Nanobody mutations against a DUF503 domain-containing protein

The target, a bacterial DUF503 domain-containing protein: MAKMVILIGKIRVRLPYVHSLKEKRKTVKTLTARIIRHHGASVREVGAQELLQMMEIGFSLTTLSEMEARDMVYRIEQTIWNTIESEGELIKYETQCILPKVREN

The starting nanobody binder, numbered sequentially along its chain: QVQLVESGGGLVQAGGSLRLSCGASGTTSGITYMGWYRQASGKQRELVASIFIDGNANYADSVKGRFTISRDNAKNTVYLQMNSLKPEDTAVYYCKANQLLDGRVTPYWGQGTQVTVSS

Computed backbone of the complex, before any changes:
Amino acid sequence: MAKMVILIGKIRVRLPYVHSLKEKRKTVKTLTARIIRHHGASVREVGAQELLQMMEIGFSLTTLSEMEARDMVYRIEQTIWNTIESEGELIKYETQCILPKVREN
Amino acid sequence: QVQLVESGGGLVQAGGSLRLSCGASGTTSGITYMGWYRQASGKQRELVASIFIDGNANYADSVKGRFTISRDNAKNTVYLQMNSLKPEDTAVYYCKANQLLDGRVTPYWGQGTQVTVSS
Repeated sequence: MAKMVILIGKIRVRLPYVHSLKEKRKTVKTLTARIIRHHGASVREVGAQELLQMMEIGFSLTTLSEMEARDMVYRIEQTIWNTIESEGELIKYETQCILPKVREN
Repeated sequence: QVQLVESGGGLVQAGGSLRLSCGASGTTSGITYMGWYRQASGKQRELVASIFIDGNANYADSVKGRFTISRDNAKNTVYLQMNSLKPEDTAVYYCKANQLLDGRVTPYWGQGTQVTVSS
């Protein structure tokens, strides 16, 4: 049975070889754009903006089941490492599924 | 909990070969990513090679054509075949695995195995 399931998540990545804010912003922009394009998520940097060697990204997207949401967590993990594989380390990636109430008449 | 145990490190002459293994034990369902990192004395830890559960692999430029990563998903074991070894490959090699459970990806690290390549 299809349901509206909202997947939300937070991604924390360490960037040990980044030495300028310009270089960090490029990596943040690349990862953010790929998650939006490949997965249709709403994505924003949500922390660590002043740290050269850390990024925090928050995202949300709509899915039709908890199973689809779980699959999306896996696919977003692949996008993360394909983007940062040689430059960074995934420190934390946590998600939640939210089953919103909808009004029925 | 996942425990990672590396084996296969040691001393080898330049031009030689070694095969590293890393086995995962404990609650091993949901392991999506396994990989090898290395840290030479006085340097930052760097990715050597990694492999996702679907078989897609990545390699650092410095090891392409010399090293091969593979995995046995049934055994939750990752291998690194290292050929044409150079003194610059000397480092502690760490196994890493990511586990996806209950919407959380948790990284796990092994204790490391020393690889020393003499000239």

All structures and binding effects described here are computed, not measured.

Trial 1. What happens when the binder's CDR2 takes phenylalanine in place of Ile53, serine in place of Asp54 and isoleucine in place of Asn56?

Prediction: The calculation disfavors the set. In the starting design, Ile53 rests against target Tyr74, Asp54 hydrogen-bonds to target Gln78, and Asn56 grazes Gln78 and Trp81. The variant cannot be placed reliably, so no single cause stands out. The starting design remains the parent, the best design so far.

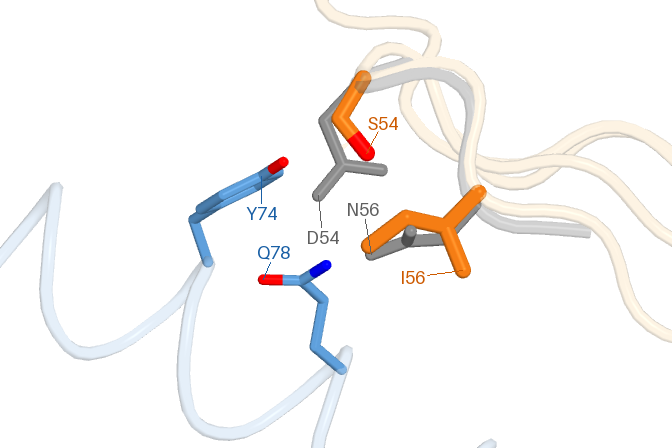
Isoleucine in place of Asn56 and serine in place of Asp54 near target Tyr74 and Gln78, with old side chains gray, new ones orange and target residues blue. The close-ups each come from a single predicted structure, whose polar contacts are dashed; some don't hold up in repeat predictions, and the text doesn't count them.

Trial 2. What about leucine in place of Ile53, with aspartate in place of Arg104 in CDR3?

Prediction: This pair is strongly favored and becomes the parent. Arg104 formed a salt bridge with target Glu94; in a shifted pose, Asp104 pairs with Lys92 instead. That target strand carries both charges, which may explain why either sign finds a partner. Leu53 makes a backbone hydrogen bond with target Tyr74, which binder Asp54 now also engages, while binder Leu100 loses it. Neither mutation can be credited alone.

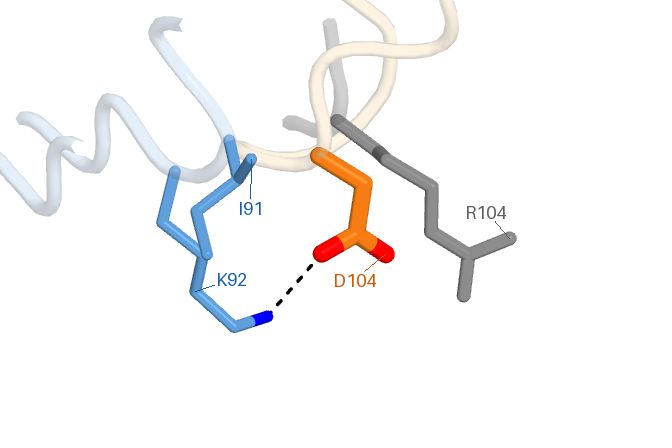
Aspartate in place of Arg104, with target Ile91 and Lys92.

Trial 3. How does the binder fare with phenylalanine in place of Tyr33 in CDR1, plus tyrosine in place of Asn98 and lysine in place of Gly103 in CDR3?

Prediction: The combination is strongly disfavored, yielding no dependable pose. The parent's Tyr33 and Asn98 lie against target Trp81, and Gly103 bonds backbone to backbone with target Tyr93. Larger residues may crowd Trp81 or distort that pairing.

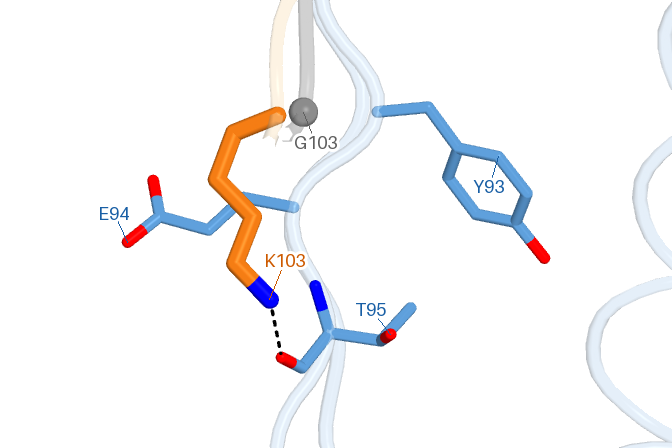
Lysine in place of Gly103, with target Tyr93, Glu94 and Thr95.

Trial 4. What follows from serine in place of Leu53 and aspartate in place of Asn98?

Prediction: The calculation strongly disfavors them and leaves the binder's placement uncertain. Serine removes hydrophobic bulk near target Tyr74, while aspartate puts a charge where neutral Asn98 met target Trp81. Either could be costly.

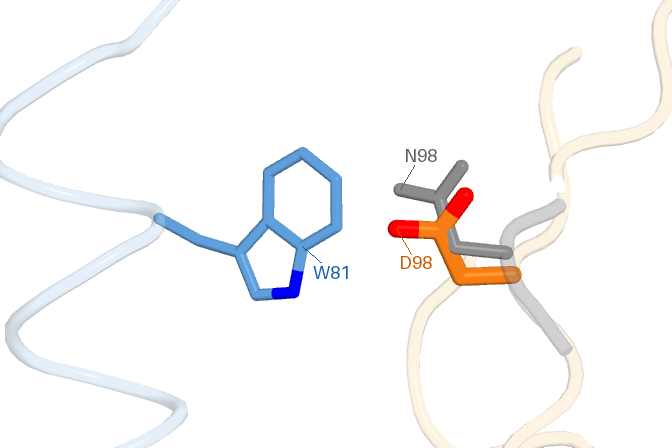
Aspartate in place of Asn98, with target Trp81.

Trial 5. What if serine in place of Leu53 and aspartate in place of Asn98 are joined by arginine in place of Asp102 in CDR3?

Prediction: This version is also strongly disfavored, again without a trustworthy pose. Asp102 has no lasting contact with the target in the parent, and reversing its charge does not rescue the other two mutations.

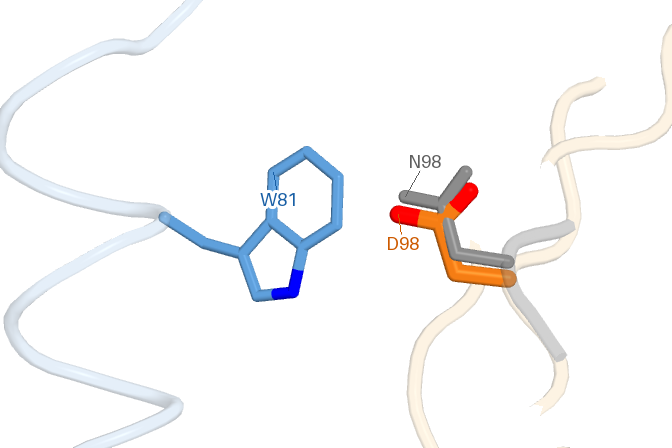
Aspartate in place of Asn98, shown beside target Trp81.

Trial 6. What is the effect of glycine in place of Ser50 and glutamate in place of Asn56 in CDR2, with lysine in place of Leu100 in CDR3?

Prediction: The trio is heavily disfavored, and no convincing complex emerges. Ser50 has no regular target partner, but Asn56 hydrogen-bonds to target Gln78 and Leu100 leans on target Tyr93. Introducing charges at these neutral contacts may be the trouble.

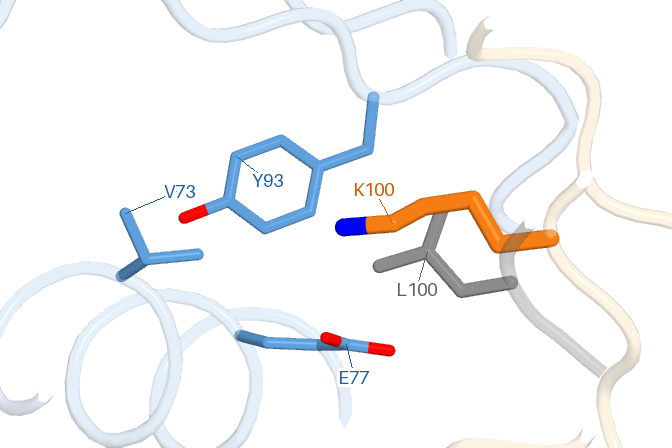
Lysine in place of Leu100, with target Val73, Glu77 and Tyr93.

Trial 7. How does glycine in place of Asn58, in CDR2, compare with the parent?

Prediction: The calculation disfavors it. Asn58 hydrogen-bonds to Asn82 on the target helix, whereas glycine has no side chain to offer and keeps no stable contact. Losing that polar link, or loosening the backbone, probably accounts for the result.

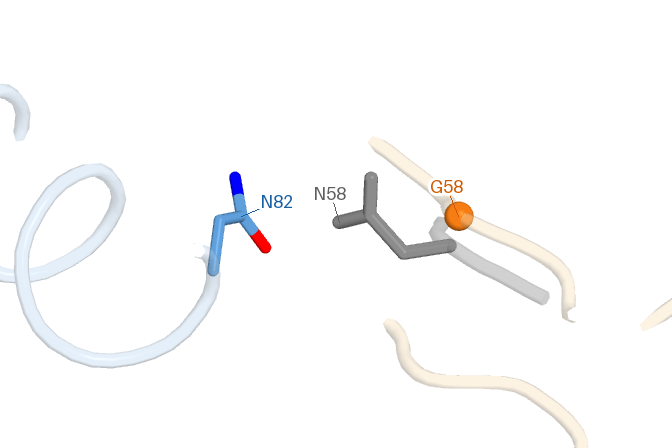
Glycine in place of Asn58, with target Asn82.

Trial 8. What comes of methionine in place of Tyr33, along with arginine in place of Phe52 and histidine in place of Asn58 in CDR2?

Prediction: The set is favored and is carried forward as the parent. Where Tyr33 touched target Trp81, flexible Met33 also reaches Glu77 and Gln78. Arg52 gives up phenylalanine's contact with Trp81 but hydrogen-bonds to Gln78, and His58 bonds to target Glu85 instead of Asn82. As the pose shifts, binder Ser50 and Lys96 settle against Trp81 and binder Asp54 releases Tyr74. The gain belongs to the group as a whole.

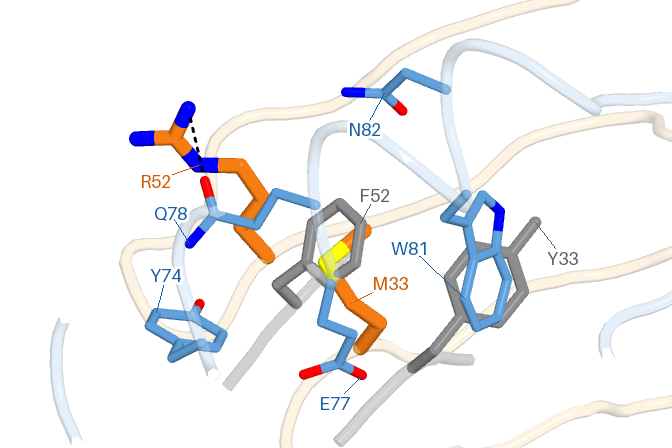
Arginine in place of Phe52 and methionine in place of Tyr33, with target Tyr74, Glu77, Gln78, Trp81 and Asn82.

Trial 9. What happens with lysine in place of Arg52, alanine in place of Leu53 and serine in place of Asp104?

Prediction: These mutations are strongly disfavored. Lys52 still touches target Gln78 but lacks arginine's hydrogen bond, and Ala53 falls away from target Tyr74. Serine removes Asp104's like-charge encounter with target Glu94, but also its hydrogen bond to the Thr95 backbone. The losses apparently outweigh any relief from repulsion.

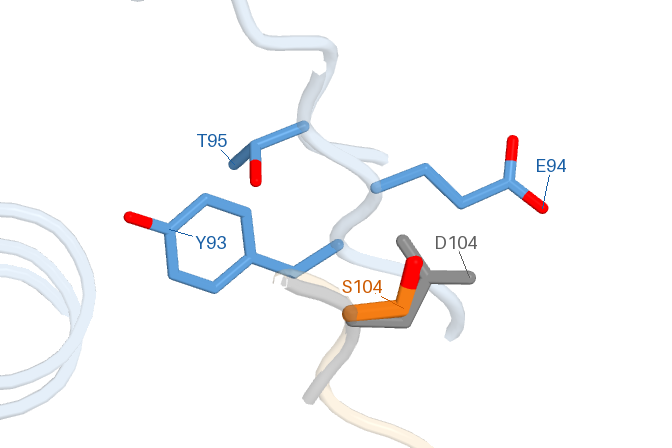
Serine in place of Asp104, with target Tyr93, Glu94 and Thr95.

Trial 10. What does tryptophan in place of Thr32, in CDR1, do?

Prediction: The calculation strongly disfavors this single mutation and finds no reliable pose. Thr32 sits against target Tyr74 and hydrogen-bonds to target Glu77. A bulky indole probably cannot fit this spot on the helix or reproduce the small hydroxyl's bond.

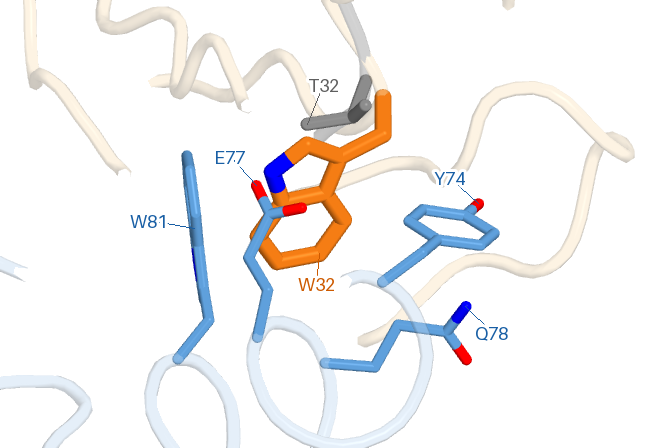
Tryptophan in place of Thr32, with target Tyr74, Glu77, Gln78 and Trp81.

Trial 11. And tryptophan in place of Thr32 together with leucine in place of Asp104 and isoleucine in place of Pro107 in CDR3?

Prediction: Again the variant is strongly disfavored, with its pose unresolved. The parent's Asp104 bonds to the backbone of target Thr95, and Pro107 touches target Leu90. Since Trp32 is damaging alone, little can be learned about the other mutations.

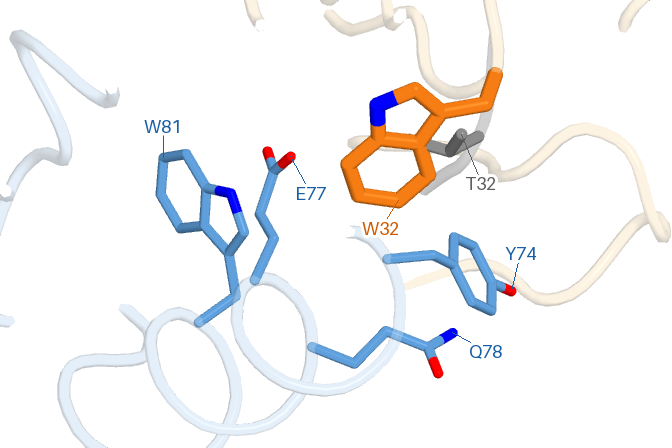
Tryptophan in place of Thr32, beside target Tyr74, Glu77, Gln78 and Trp81.

Trial 12. What is the result of valine in place of Leu100?

Prediction: The calculation strongly disfavors valine. Leucine spans target Arg70, Val73 and Tyr74, while the shorter side chain reaches only Tyr74. Binder Leu47 also loses its backbone hydrogen bond with target Ser86. Greasiness alone seems insufficient at position 100; reach matters too.

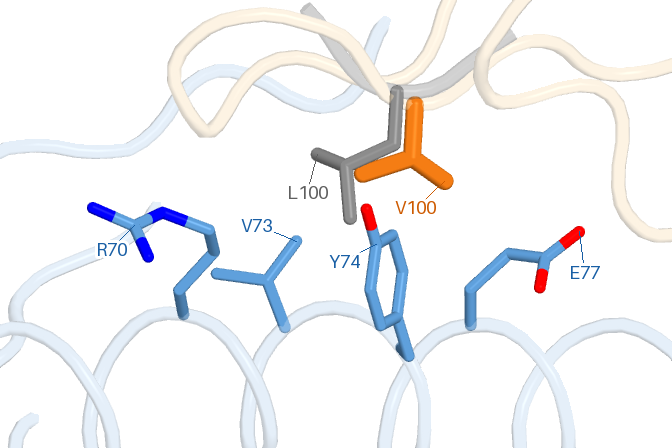
Valine in place of Leu100, with target Arg70, Val73, Tyr74 and Glu77.

Trial 13. How does arginine in place of Leu53 fare?

Prediction: It is disfavored. Leucine rests on target Tyr74 and makes a backbone hydrogen bond with it, but arginine only brushes that residue. Binder Ser50 gains a bond to target Trp81, while binder Met33, Leu47 and Lys96 lose contacts. Leucine's compact nonpolar shape may simply suit the tyrosine ring better.

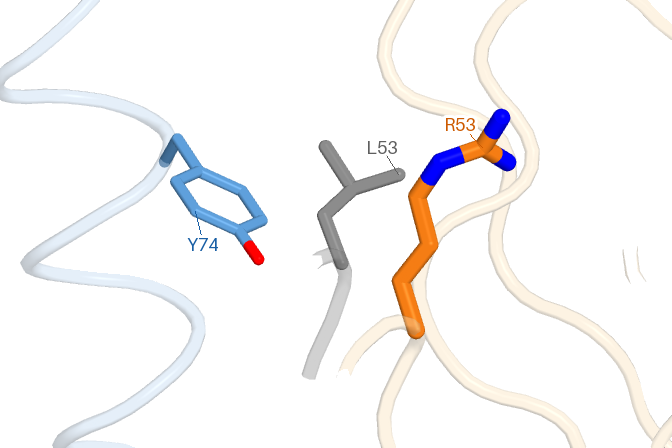
Arginine in place of Leu53, with target Tyr74.

Trial 14. What about asparagine in place of Gly35 in CDR1?

Prediction: The calculation heavily disfavors it. Both residues only skim target Trp81, so the direct contact does not explain the result. Elsewhere, binder Met33 loses target Glu77, and framework residues Gln44 and Arg45 lose target Tyr17. The added side chain may disturb how the binder sits.

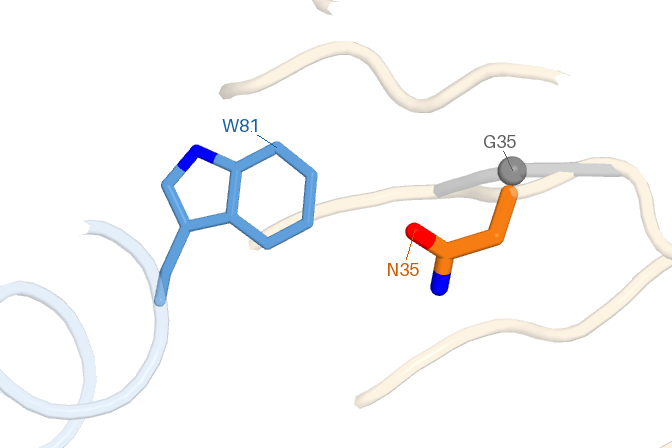
Asparagine in place of Gly35, with target Trp81.

Trial 15. What happens with phenylalanine in place of Arg52, the residue this position started with?

Prediction: Phenylalanine is favored, and the variant becomes the parent. Arginine touched and hydrogen-bonded to target Gln78, whereas the ring lies across Tyr74, Glu77, Gln78 and Trp81. Some neighboring contacts are traded, with binder Tyr37 gaining a bond to target Glu85. Broad aromatic coverage appears to be worth more than the polar bond, so trial 8 may have gained despite its arginine.

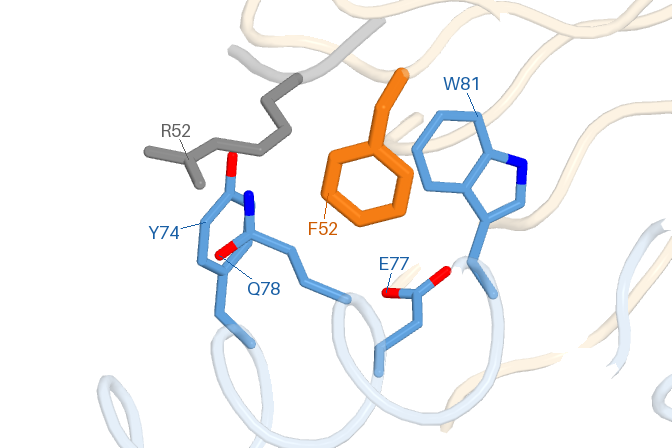
Phenylalanine in place of Arg52, with target Tyr74, Glu77, Gln78 and Trp81.

Trial 16. What follows from serine in place of Phe52, arginine in place of Leu53 and leucine in place of Pro107?

Prediction: The combination is strongly disfavored. Serine scarcely meets the helix surface that phenylalanine covered. Arg53 keeps contact with target Tyr74, and Leu107 adds target Leu90 to proline's contact with Ile91. Losing the ring is a plausible cause, though Arg53 was also disfavored alone.

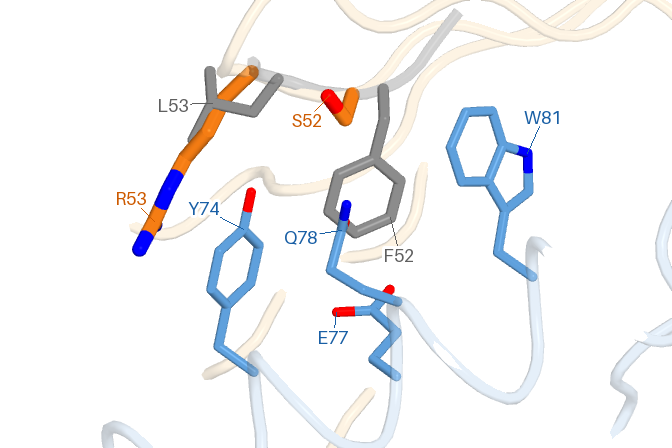
Serine in place of Phe52 and arginine in place of Leu53, with target Tyr74, Glu77, Gln78 and Trp81.

Trial 17. What is the effect of arginine in place of Met33, asparagine in place of His58 and arginine in place of Asp102?

Prediction: The calculation favors the set, making it the parent. Arg33 lies against target Trp81 as methionine did, Asn58 loses histidine's hydrogen bond to target Asn82, and position 102 still has no steady partner. These contacts do not explain the gain. It may come from the shifted pose, in which binder Lys96 forms a salt bridge with target Glu89, Asn56 bonds to target Gln78, and Leu47 regains its backbone bond with target Ser86.

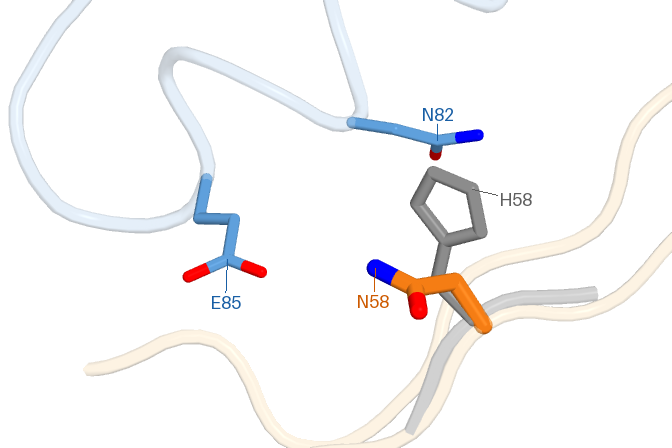
Asparagine in place of His58, with target Asn82 and Glu85.

Trial 18. What comes of arginine in place of Asn98 and phenylalanine in place of Val105, both in CDR3?

Prediction: The pair is strongly disfavored. Arg98 trades a hydrogen bond to target Glu89 for salt bridges with Glu85 and Glu89. Phe105 keeps valine's backbone pairing with target Ile91 and, though it leaves Lys92, reaches Glu77, Trp81 and Tyr93. These richer contacts do not explain the outcome, although the binder's bonds from Leu47 to Ser86 and from Asn56 to Gln78 disappear.

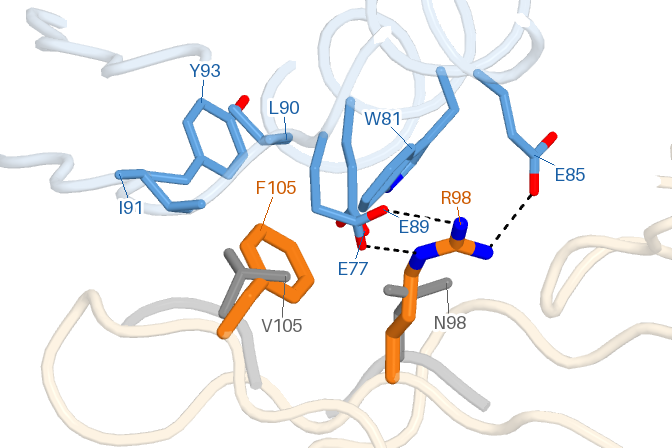
Phenylalanine in place of Val105 and arginine in place of Asn98, with target Glu77, Trp81, Glu85, Glu89, Leu90, Ile91 and Tyr93.

Trial 19. How does the binder fare with tryptophan in place of Thr32, plus histidine in place of Lys96 and tyrosine in place of Asp104 in CDR3?

Prediction: The calculation strongly disfavors the variant and cannot settle its pose. The mutations remove Thr32's hydroxyl, which bonds to target Glu77, and the charges by which Lys96 pairs with target Glu89 and Asp104 with target Lys92. Trp32 alone could be enough to account for this.

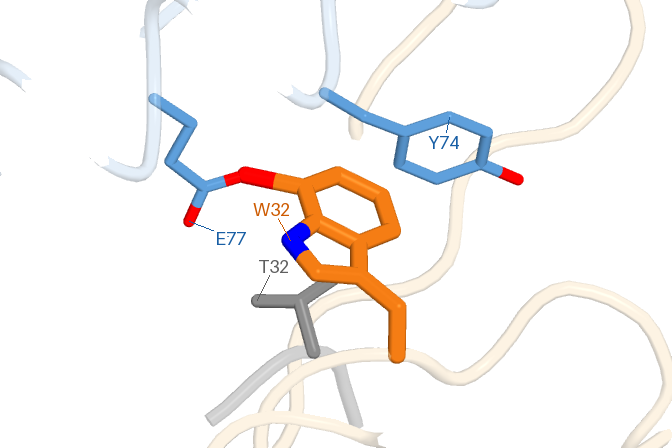
Tryptophan in place of Thr32, with target Tyr74 and Glu77.

The best design is the one from trial 17, strongly favored over the start and with a confidently predicted interface. It carries arginine in place of Tyr33, leucine in place of Ile53, arginine in place of Asp102 and aspartate in place of Arg104.

Its sequence: QVQLVESGGGLVQAGGSLRLSCGASGTTSGITRMGWYRQASGKQRELVASIFLDGNANYADSVKGRFTISRDNAKNTVYLQMNSLKPEDTAVYYCKANQLLRGDVTPYWGQGTQVTVSS

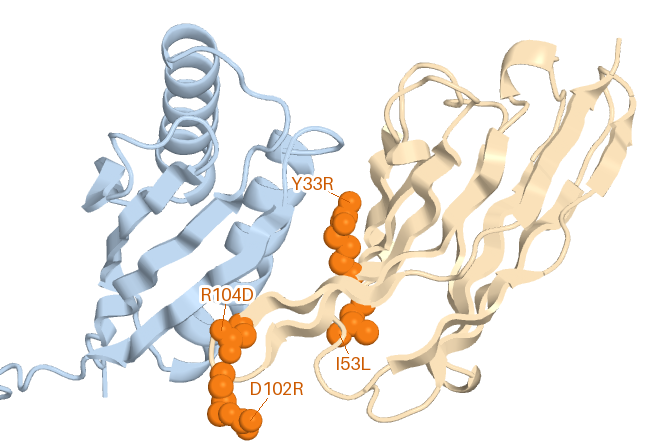
The whole final complex, with the target pale blue, the binder pale orange and side chains that differ from the start as orange spheres.

Along the target helix bearing Tyr74, Glu77, Gln78 and Trp81, the predictions favor a small hydrogen-bonding residue at binder position 32 and an aromatic ring at 52. Polar Asp54 and Asn56 supply further hydrogen bonds. Position 33 meets Trp81 as tyrosine, methionine or arginine, leucine is preferred to arginine at 53, and asparagine to glycine at 58.

Along the target strand from Glu89 to Tyr93, the favored design pairs backbones through binder Gly103 and Val105, lays Leu100 on Tyr93 and hydrogen-bonds Asn98 to Glu89. It also matches charges, with binder Lys96 facing Glu89 and Asp104 facing Lys92, though neither was tested alone. Framework Gln44 and Leu47 add contacts with the target's loops.

The clearest things to avoid, according to the predictions, are tryptophan at 32, asparagine in place of Gly35 and shortening Leu100 to valine. Larger residues at 98 and 105 are disfavored together even though they touch more of the target, so extra contacts alone do not make a better design.